Interviewer: What is the target?

Designer: A DUF4440 domain-containing protein from Burkholderiaceae. The sequence may represent just one domain.

Interviewer: And the site?

Designer: Mostly strands and loops, bordered by a helix. Every structure and effect we discuss is computed, not measured.

Interviewer: The target sequence is: MNEADVQQEVIRLEQARCRALIEADIGSLEKLVSDDVVHVHANGKTDDKAAYLSMVEKQIRFLEASRQELDVRVYGDAAIATGRLDQVIELKQTAQRINMHVMTTQVWVKRDAIWQQVSQSQCQIGGFDLDTQLVGNPRH

The starting binder, a nanobody, is: QVQLVESGGGLVRTGGSLRLSCAASGSVSRDDITKWYRQAPGLQREWIATILGDRYPFYASSVEGRFTGSRENEETVYLYLNNLEPEDTAVYYCEVISDRTNRSYWGQGTQVTVSS

Structure prediction before any mutation:
Amino acid sequence: MNEADVQQEVIRLEQARCRALIEADIGSLEKLVSDDVVHVHANGKTDDKAAYLSMVEKQIRFLEASRQELDVRVYGDAAIATGRLDQVIELKQTAQRINMHVMTTQVWVKRDAIWQQVSQSQCQIGGFDLDTQLVGNPRH
Amino acid sequence: QVQLVESGGGLVRTGGSLRLSCAASGSVSRDDITKWYRQAPGLQREWIATILGDRYPFYASSVEGRFTGSRENEETVYLYLNNLEPEDTAVYYCEVISDRTNRSYWGQGTQVTVSS
Repeated sequence: MNEADVQQEVIRLEQARCRALIEADIGSLEKLVSDDVVHVHANGKTDDKAAYLSMVEKQIRFLEASRQELDVRVYGDAAIATGRLDQVIELKQTAQRINMHVMTTQVWVKRDAIWQQVSQSQCQIGGFDLDTQLVGNPRH
Repeated sequence: QVQLVESGGGLVRTGGSLRLSCAASGSVSRDDITKWYRQAPGLQREWIATILGDRYPFYASSVEGRFTGSRENEETVYLYLNNLEPEDTAVYYCEVISDRTNRSYWGQGTQVTVSS
């Protein structure tokens, strides 16, 4: 594949990851992320693959996940994808809904002719929108 | 049953920093959800952060980039308040939602006062 073909393939795979989040399709996520994946959160904590899949299965429902722009830079069998990700999530336990606007950087690696995500980091863009969130009222 | 105590509030100057603690005792888990709120006198309580388990932080736009939440262990979640401004003056509360029971527990609050 030439560089442009790799760029389009990585974009297609990230769109598939977003779709799999919305559908809670654990089987597709297992194929898209590598066994050695690391997701880094804004507080410096990390998820491995098992924690990532468990989050999708048990903790967070993704109502929307969309890419507006994704800049893909190709370095041989590695690709770095940077761009905005907009998500609407619902915390399954509390029904709290959060509109998320983040900038992400991802690393994708080709192994045995298969591209998988090996890393993702994200940071908030200006905070999260609360228009669908339920706010508790303490009685303490 | 869960009991919560917020601590770490105090008086600081504009630009200063504090670390708030939400200390939970009883039947606690690393998978519990911790939410942070603040309330200035005469205003409605404002959601400012949610920490889902130990690694999924979510921040309101009013505090994004300045506040960071993280779980230390099953009992304790910290909220780091940086670059504080007078409008951050409020009583800060944590709410814990038990992963096991879905019950919500609240602390008594800790006062943060930011002077110019």

Numbering is sequential along each chain, with no antibody scheme. Each trial changes the current lead, initially this design. What's the predicted outcome of K to Y at position 35 with D to Q at 99?

Designer: A reduction. In the binder's CDR1, K35 hydrogen-bonds to target Q96, while its D99, in CDR3, only grazes target Q93. The variant has no reliable pose, so the cause is unclear.

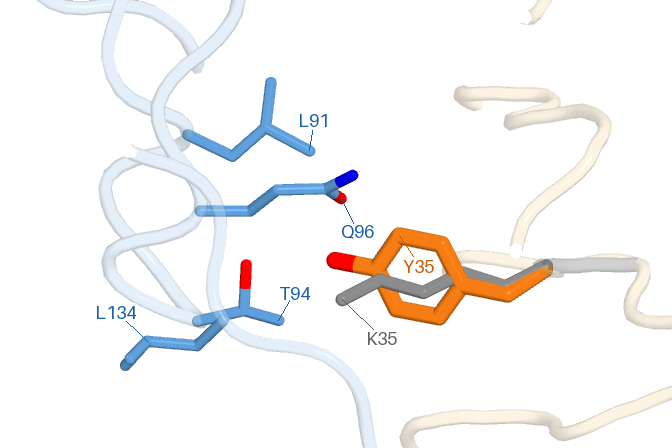
K to Y at position 35, overlaid on the earlier pose near target T94 and Q96, with the old side chain gray, the new one orange and target residues blue. Dashes in these pictures mark polar contacts in a single prediction; the text goes by what most predictions agree on, which may be fewer bonds.

Interviewer: What does R to Y at position 55, with N to L at 102, do to binding?

Designer: It weakens predicted binding. Binder R55, in CDR2, forms a salt bridge with target D47, and binder N102, in CDR3, hydrogen-bonds to target Q93. Tyrosine lacks the charge and leucine the polar group. Either could matter, but the variant's placement is uncertain.

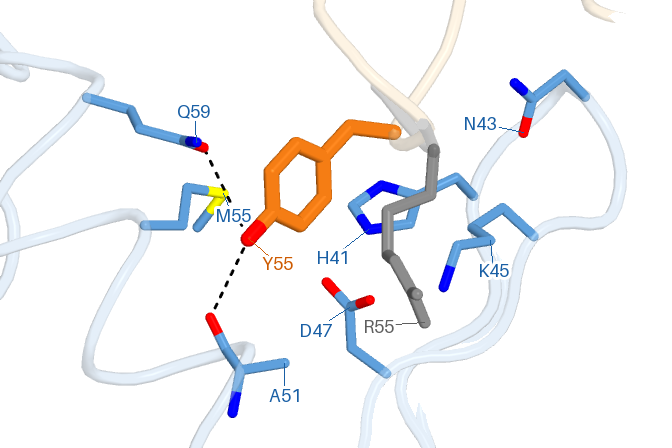
R to Y at position 55, near target H41, K45 and D47.

Interviewer: Suppose we have K to L at position 35 and I to N at 97. Is the binder better or poorer?

Designer: Better in the prediction, and this becomes the current lead. Binder L35 gives up the bond to target Q96. In CDR3, N97 still lies against target T94 and adds backbone and side-chain hydrogen bonds to target Q93. An amide plausibly suits that polar loop, though neither change is isolated. The binder's N102 loses its bond to Q93, and its framework loosens from target N43.

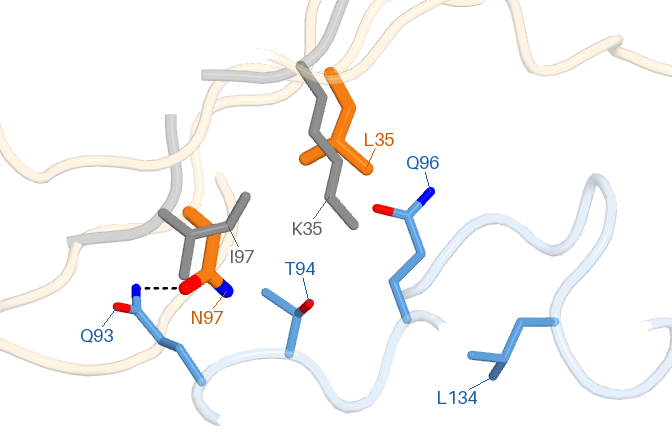
I to N at position 97 and K to L at 35, with target Q93, T94 and Q96.

Interviewer: Is D to W at position 54, with S to Q at 104, a gain, a loss or neutral?

Designer: A large predicted loss. The backbone of binder D54, in CDR2, hydrogen-bonds to target K45, while binder S104, in CDR3, hardly reaches target R139. A bulky ring may suit the lysine less than an acid does, but no dependable pose emerges to check that.

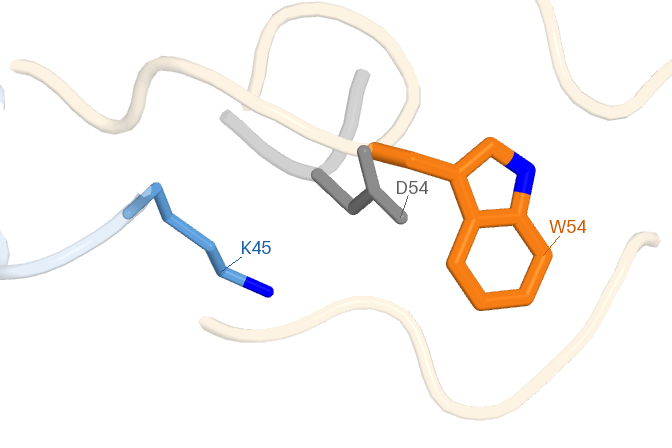
D to W at position 54, beside target K45.

Interviewer: What's the outcome of P to L at position 57 with F to W at 58?

Designer: A predicted improvement, and both CDR2 changes join the current lead. Binder L57 rests on target N43, as proline did. W58 keeps phenylalanine's contacts with target I89, I98, M100 and F128, and also reaches I60 and L91. The larger ring probably fills this hydrophobic patch better, though leucine may contribute. Binder D54 loses its backbone bond to target K45.

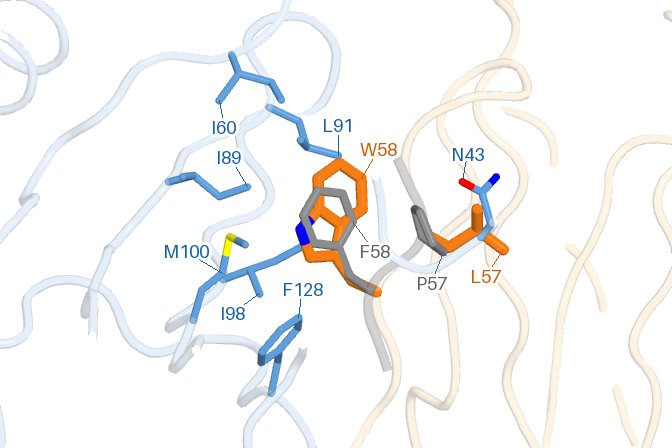
F to W at position 58 and P to L at 57, with target N43, I60, L91 and F128.

Interviewer: What does W to M at position 58, with Y to W at 59, do?

Designer: It sharply weakens predicted binding, leaving no trustworthy pose. Methionine replaces the broad ring on that patch, while tryptophan might disturb the backbone pairing between binder Y59, also in CDR2, and target F128. The two effects can't be separated.

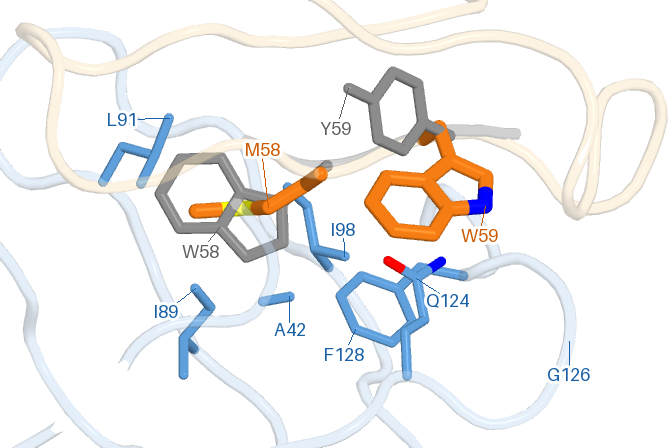
W to M at position 58 and Y to W at 59, near target I89, I98, Q124 and F128.

Interviewer: Suppose we make D to N at position 31 and R to E at 55. Better or poorer?

Designer: Poorer, as modelled. Binder position 31, in CDR1, only brushes target Q93 either way. Binder E55 touches target N43 and K45, but loses arginine's bond to the target's T46 backbone and its salt bridge with D47. Placing an acid beside that acid is the likelier cause.

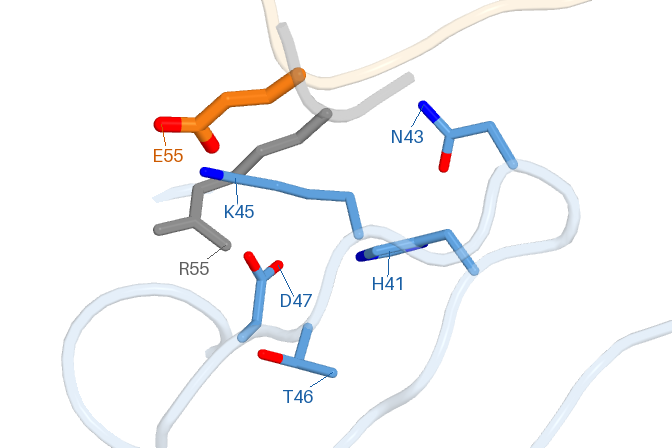
R to E at position 55, with target N43, K45, T46 and D47.

Interviewer: How would you label W to F at position 58 with N to I at 97?

Designer: A large predicted loss. Both restore starting residues. Binder F58 no longer reaches target I60, and I97 loses the hydrogen bonds to target Q93, although binder D99 and N102 pick up bonds there. That supports keeping tryptophan and asparagine without telling us which matters more.

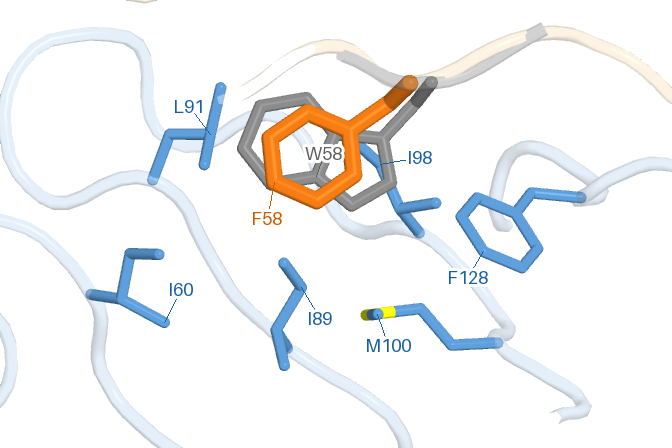
W to F at position 58, among target I60, I89, L91, I98, M100 and F128.

Interviewer: What's the outcome of Y to D at position 56 alone?

Designer: A steep predicted reduction. Binder Y56, in CDR2, lies against target H41, D47 and M55 and hydrogen-bonds to D47. The variant can't be placed confidently, but I infer that aspartate sacrifices the ring's packing and brings negative charge near D47.

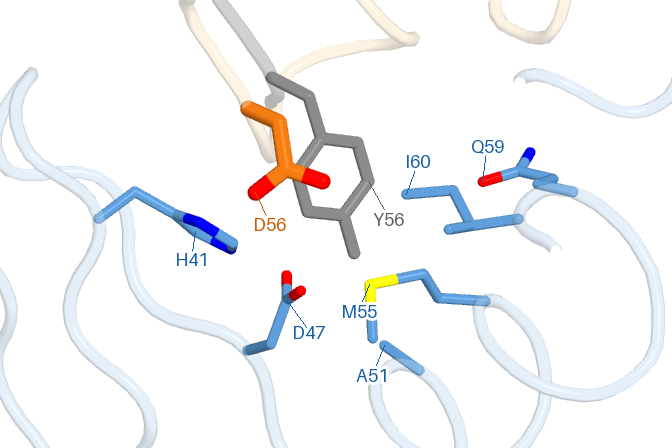
Y to D at position 56, near target H41, D47 and M55.

Interviewer: What does N to H at position 97, with N to T at 102, do?

Designer: Nothing notable; predicted binding holds steady, and the current lead stays. Binder H97 keeps the hydrogen bonds to target Q93 and adds one to its backbone. Binder T102 loses asparagine's bond to that backbone, and binder S98 also loses its bond to Q93. Gains and losses may cancel.

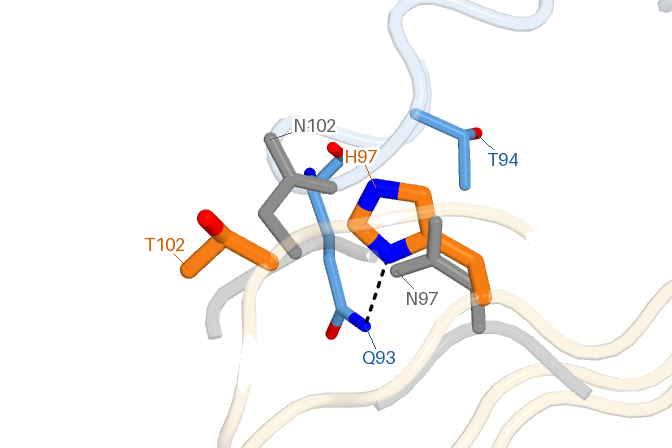
N to H at position 97 and N to T at 102, beside target Q93 and T94.

Interviewer: Suppose I to K at position 33 and R to W at 55 are present. How does the binder fare?

Designer: Much worse in the prediction, with no reliable pose. Binder I33, in CDR1, rests against target Q93, and lysine puts a charge there. Tryptophan cannot replace arginine's salt bridge to target D47. Every replacement of binder R55 has accompanied a loss, though always with a second change.

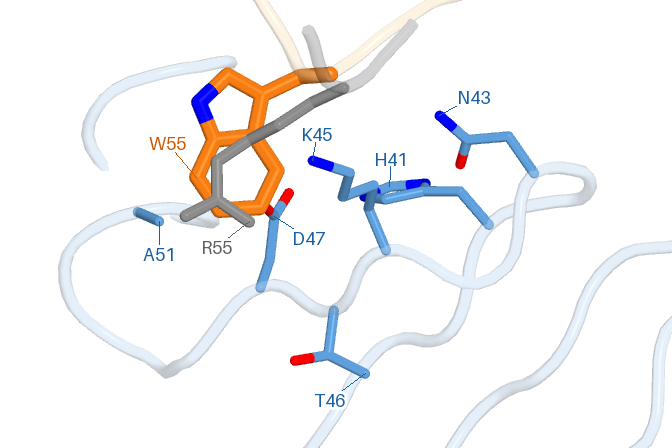
R to W at position 55, overlaid on the earlier pose near target H41, T46 and D47.

Interviewer: Gain, loss or neutral for Y to W at position 56?

Designer: A predicted gain, giving a new current lead. Binder W56 keeps target H41 and M55, loses D47 and reaches I60. Given the aspartate result, aromatic packing seems more valuable here than tyrosine's hydrogen bond. The binder's I33, D54 and R55 also gain contacts with target L91, K45 and H41, respectively.

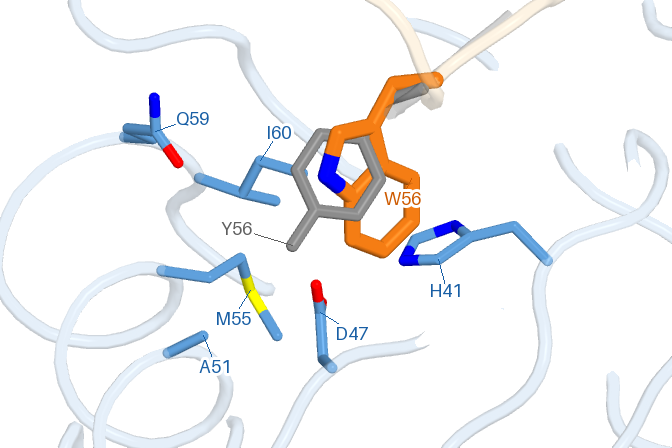
Y to W at position 56, with target H41, D47, M55 and I60.

Interviewer: What's the outcome of L to M at position 35 with N to Q at 97?

Designer: A large predicted reduction. Binder M35 hardly touches the target, much like leucine. Binder Q97 keeps its backbone bond to target Q93, but its side chain bonds to the target's T94 backbone instead of Q93. Binder I33 also leaves target L91. The longer amide may fit less well, though these modest shifts don't fully explain the drop.

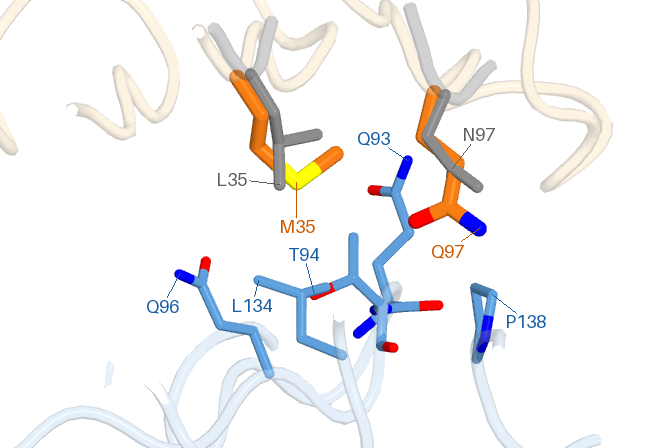
N to Q at position 97 and L to M at 35, with target Q93, T94 and Q96.

Interviewer: What does S to T at position 98 do?

Designer: Predicted binding barely moves, so serine stays. This CDR3 residue bonds to target Q93 through its own backbone either way, which probably makes the added methyl unimportant.

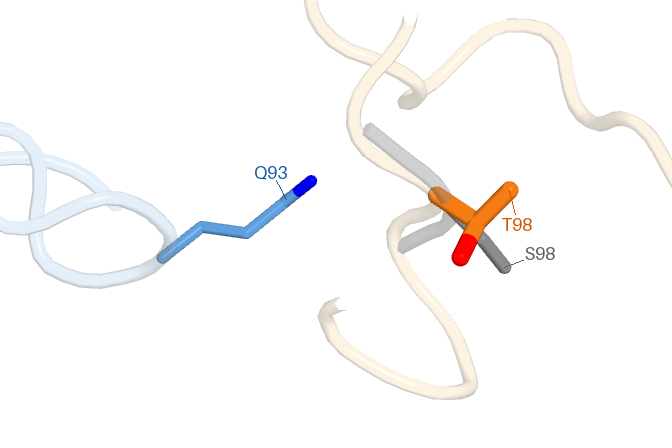
S to T at position 98, beside target Q93.

Interviewer: Suppose we make L to M at position 52 and D to E at 99. Better or poorer?

Designer: Better, as computed, and both enter the current lead. In CDR2, binder M52 keeps leucine's contact with target Q59 and extends to I60. Binder E99 settles against target Q93, which aspartate only grazed. Extra reach may help at either position, even though binder I33 loses target L91.

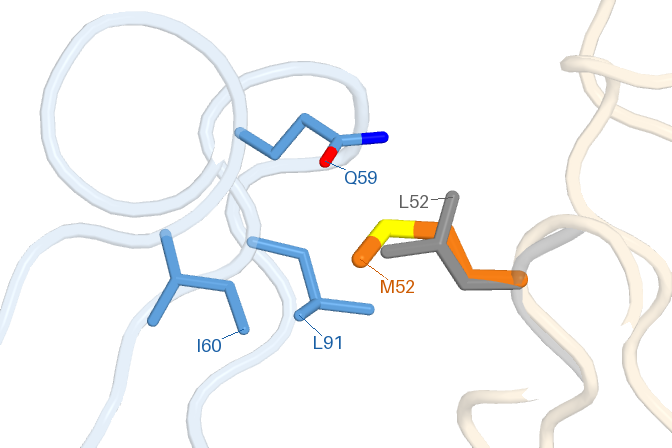
L to M at position 52, near target Q59, I60 and L91.

Interviewer: How would you label D to E at position 54?

Designer: A predicted loss. Binder E54 keeps the backbone bond to target N43 and still touches target K45, but loses aspartate's salt bridge with that lysine. The charge is unchanged, so the longer side chain probably misplaces it.

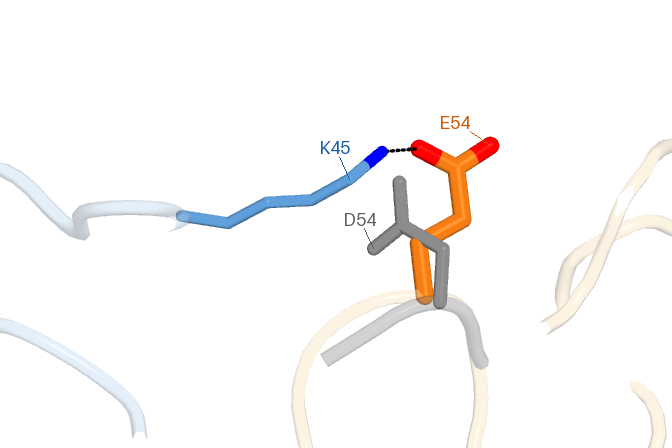
D to E at position 54, beside target K45.

Interviewer: Which design is best overall?

Designer: The current lead, with a confidently modelled interface and far better predicted binding than the start. It carries L35, M52, W56, L57, W58, N97 and E99.

Its sequence is: QVQLVESGGGLVRTGGSLRLSCAASGSVSRDDITLWYRQAPGLQREWIATIMGDRWLWYASSVEGRFTGSRENEETVYLYLNNLEPEDTAVYYCEVNSERTNRSYWGQGTQVTVSS

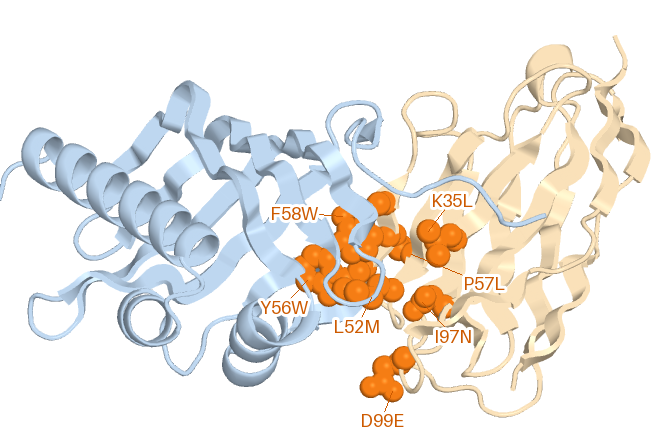
The final complex, with the target pale blue, the binder pale orange and side chains that differ from the start as orange spheres.

Interviewer: What does this target want from a binder?

Designer: The predictions favor an interface centered on CDR2, with large aromatics at binder positions 56 and 58. W56 covers target H41, M55 and I60, and W58 spans the hydrophobic patch from I60 to F128. They favor matched charges alongside: binder D54 against target K45, and binder R55 against target D47. Binder Y59 pairs its backbone with target F128.

In CDR3, they favor a side chain at 97 that hydrogen-bonds to target Q93, with asparagine retained and histidine apparently tolerated. Binder L35, M52, L57 and E99 each arrived with another change, so their individual value is uncertain.

The clearest things to avoid are aspartate at binder position 56 and glutamate at 54. On evidence from paired changes, the predictions also disfavor replacing R55, shrinking W58, or putting isoleucine or glutamine at 97.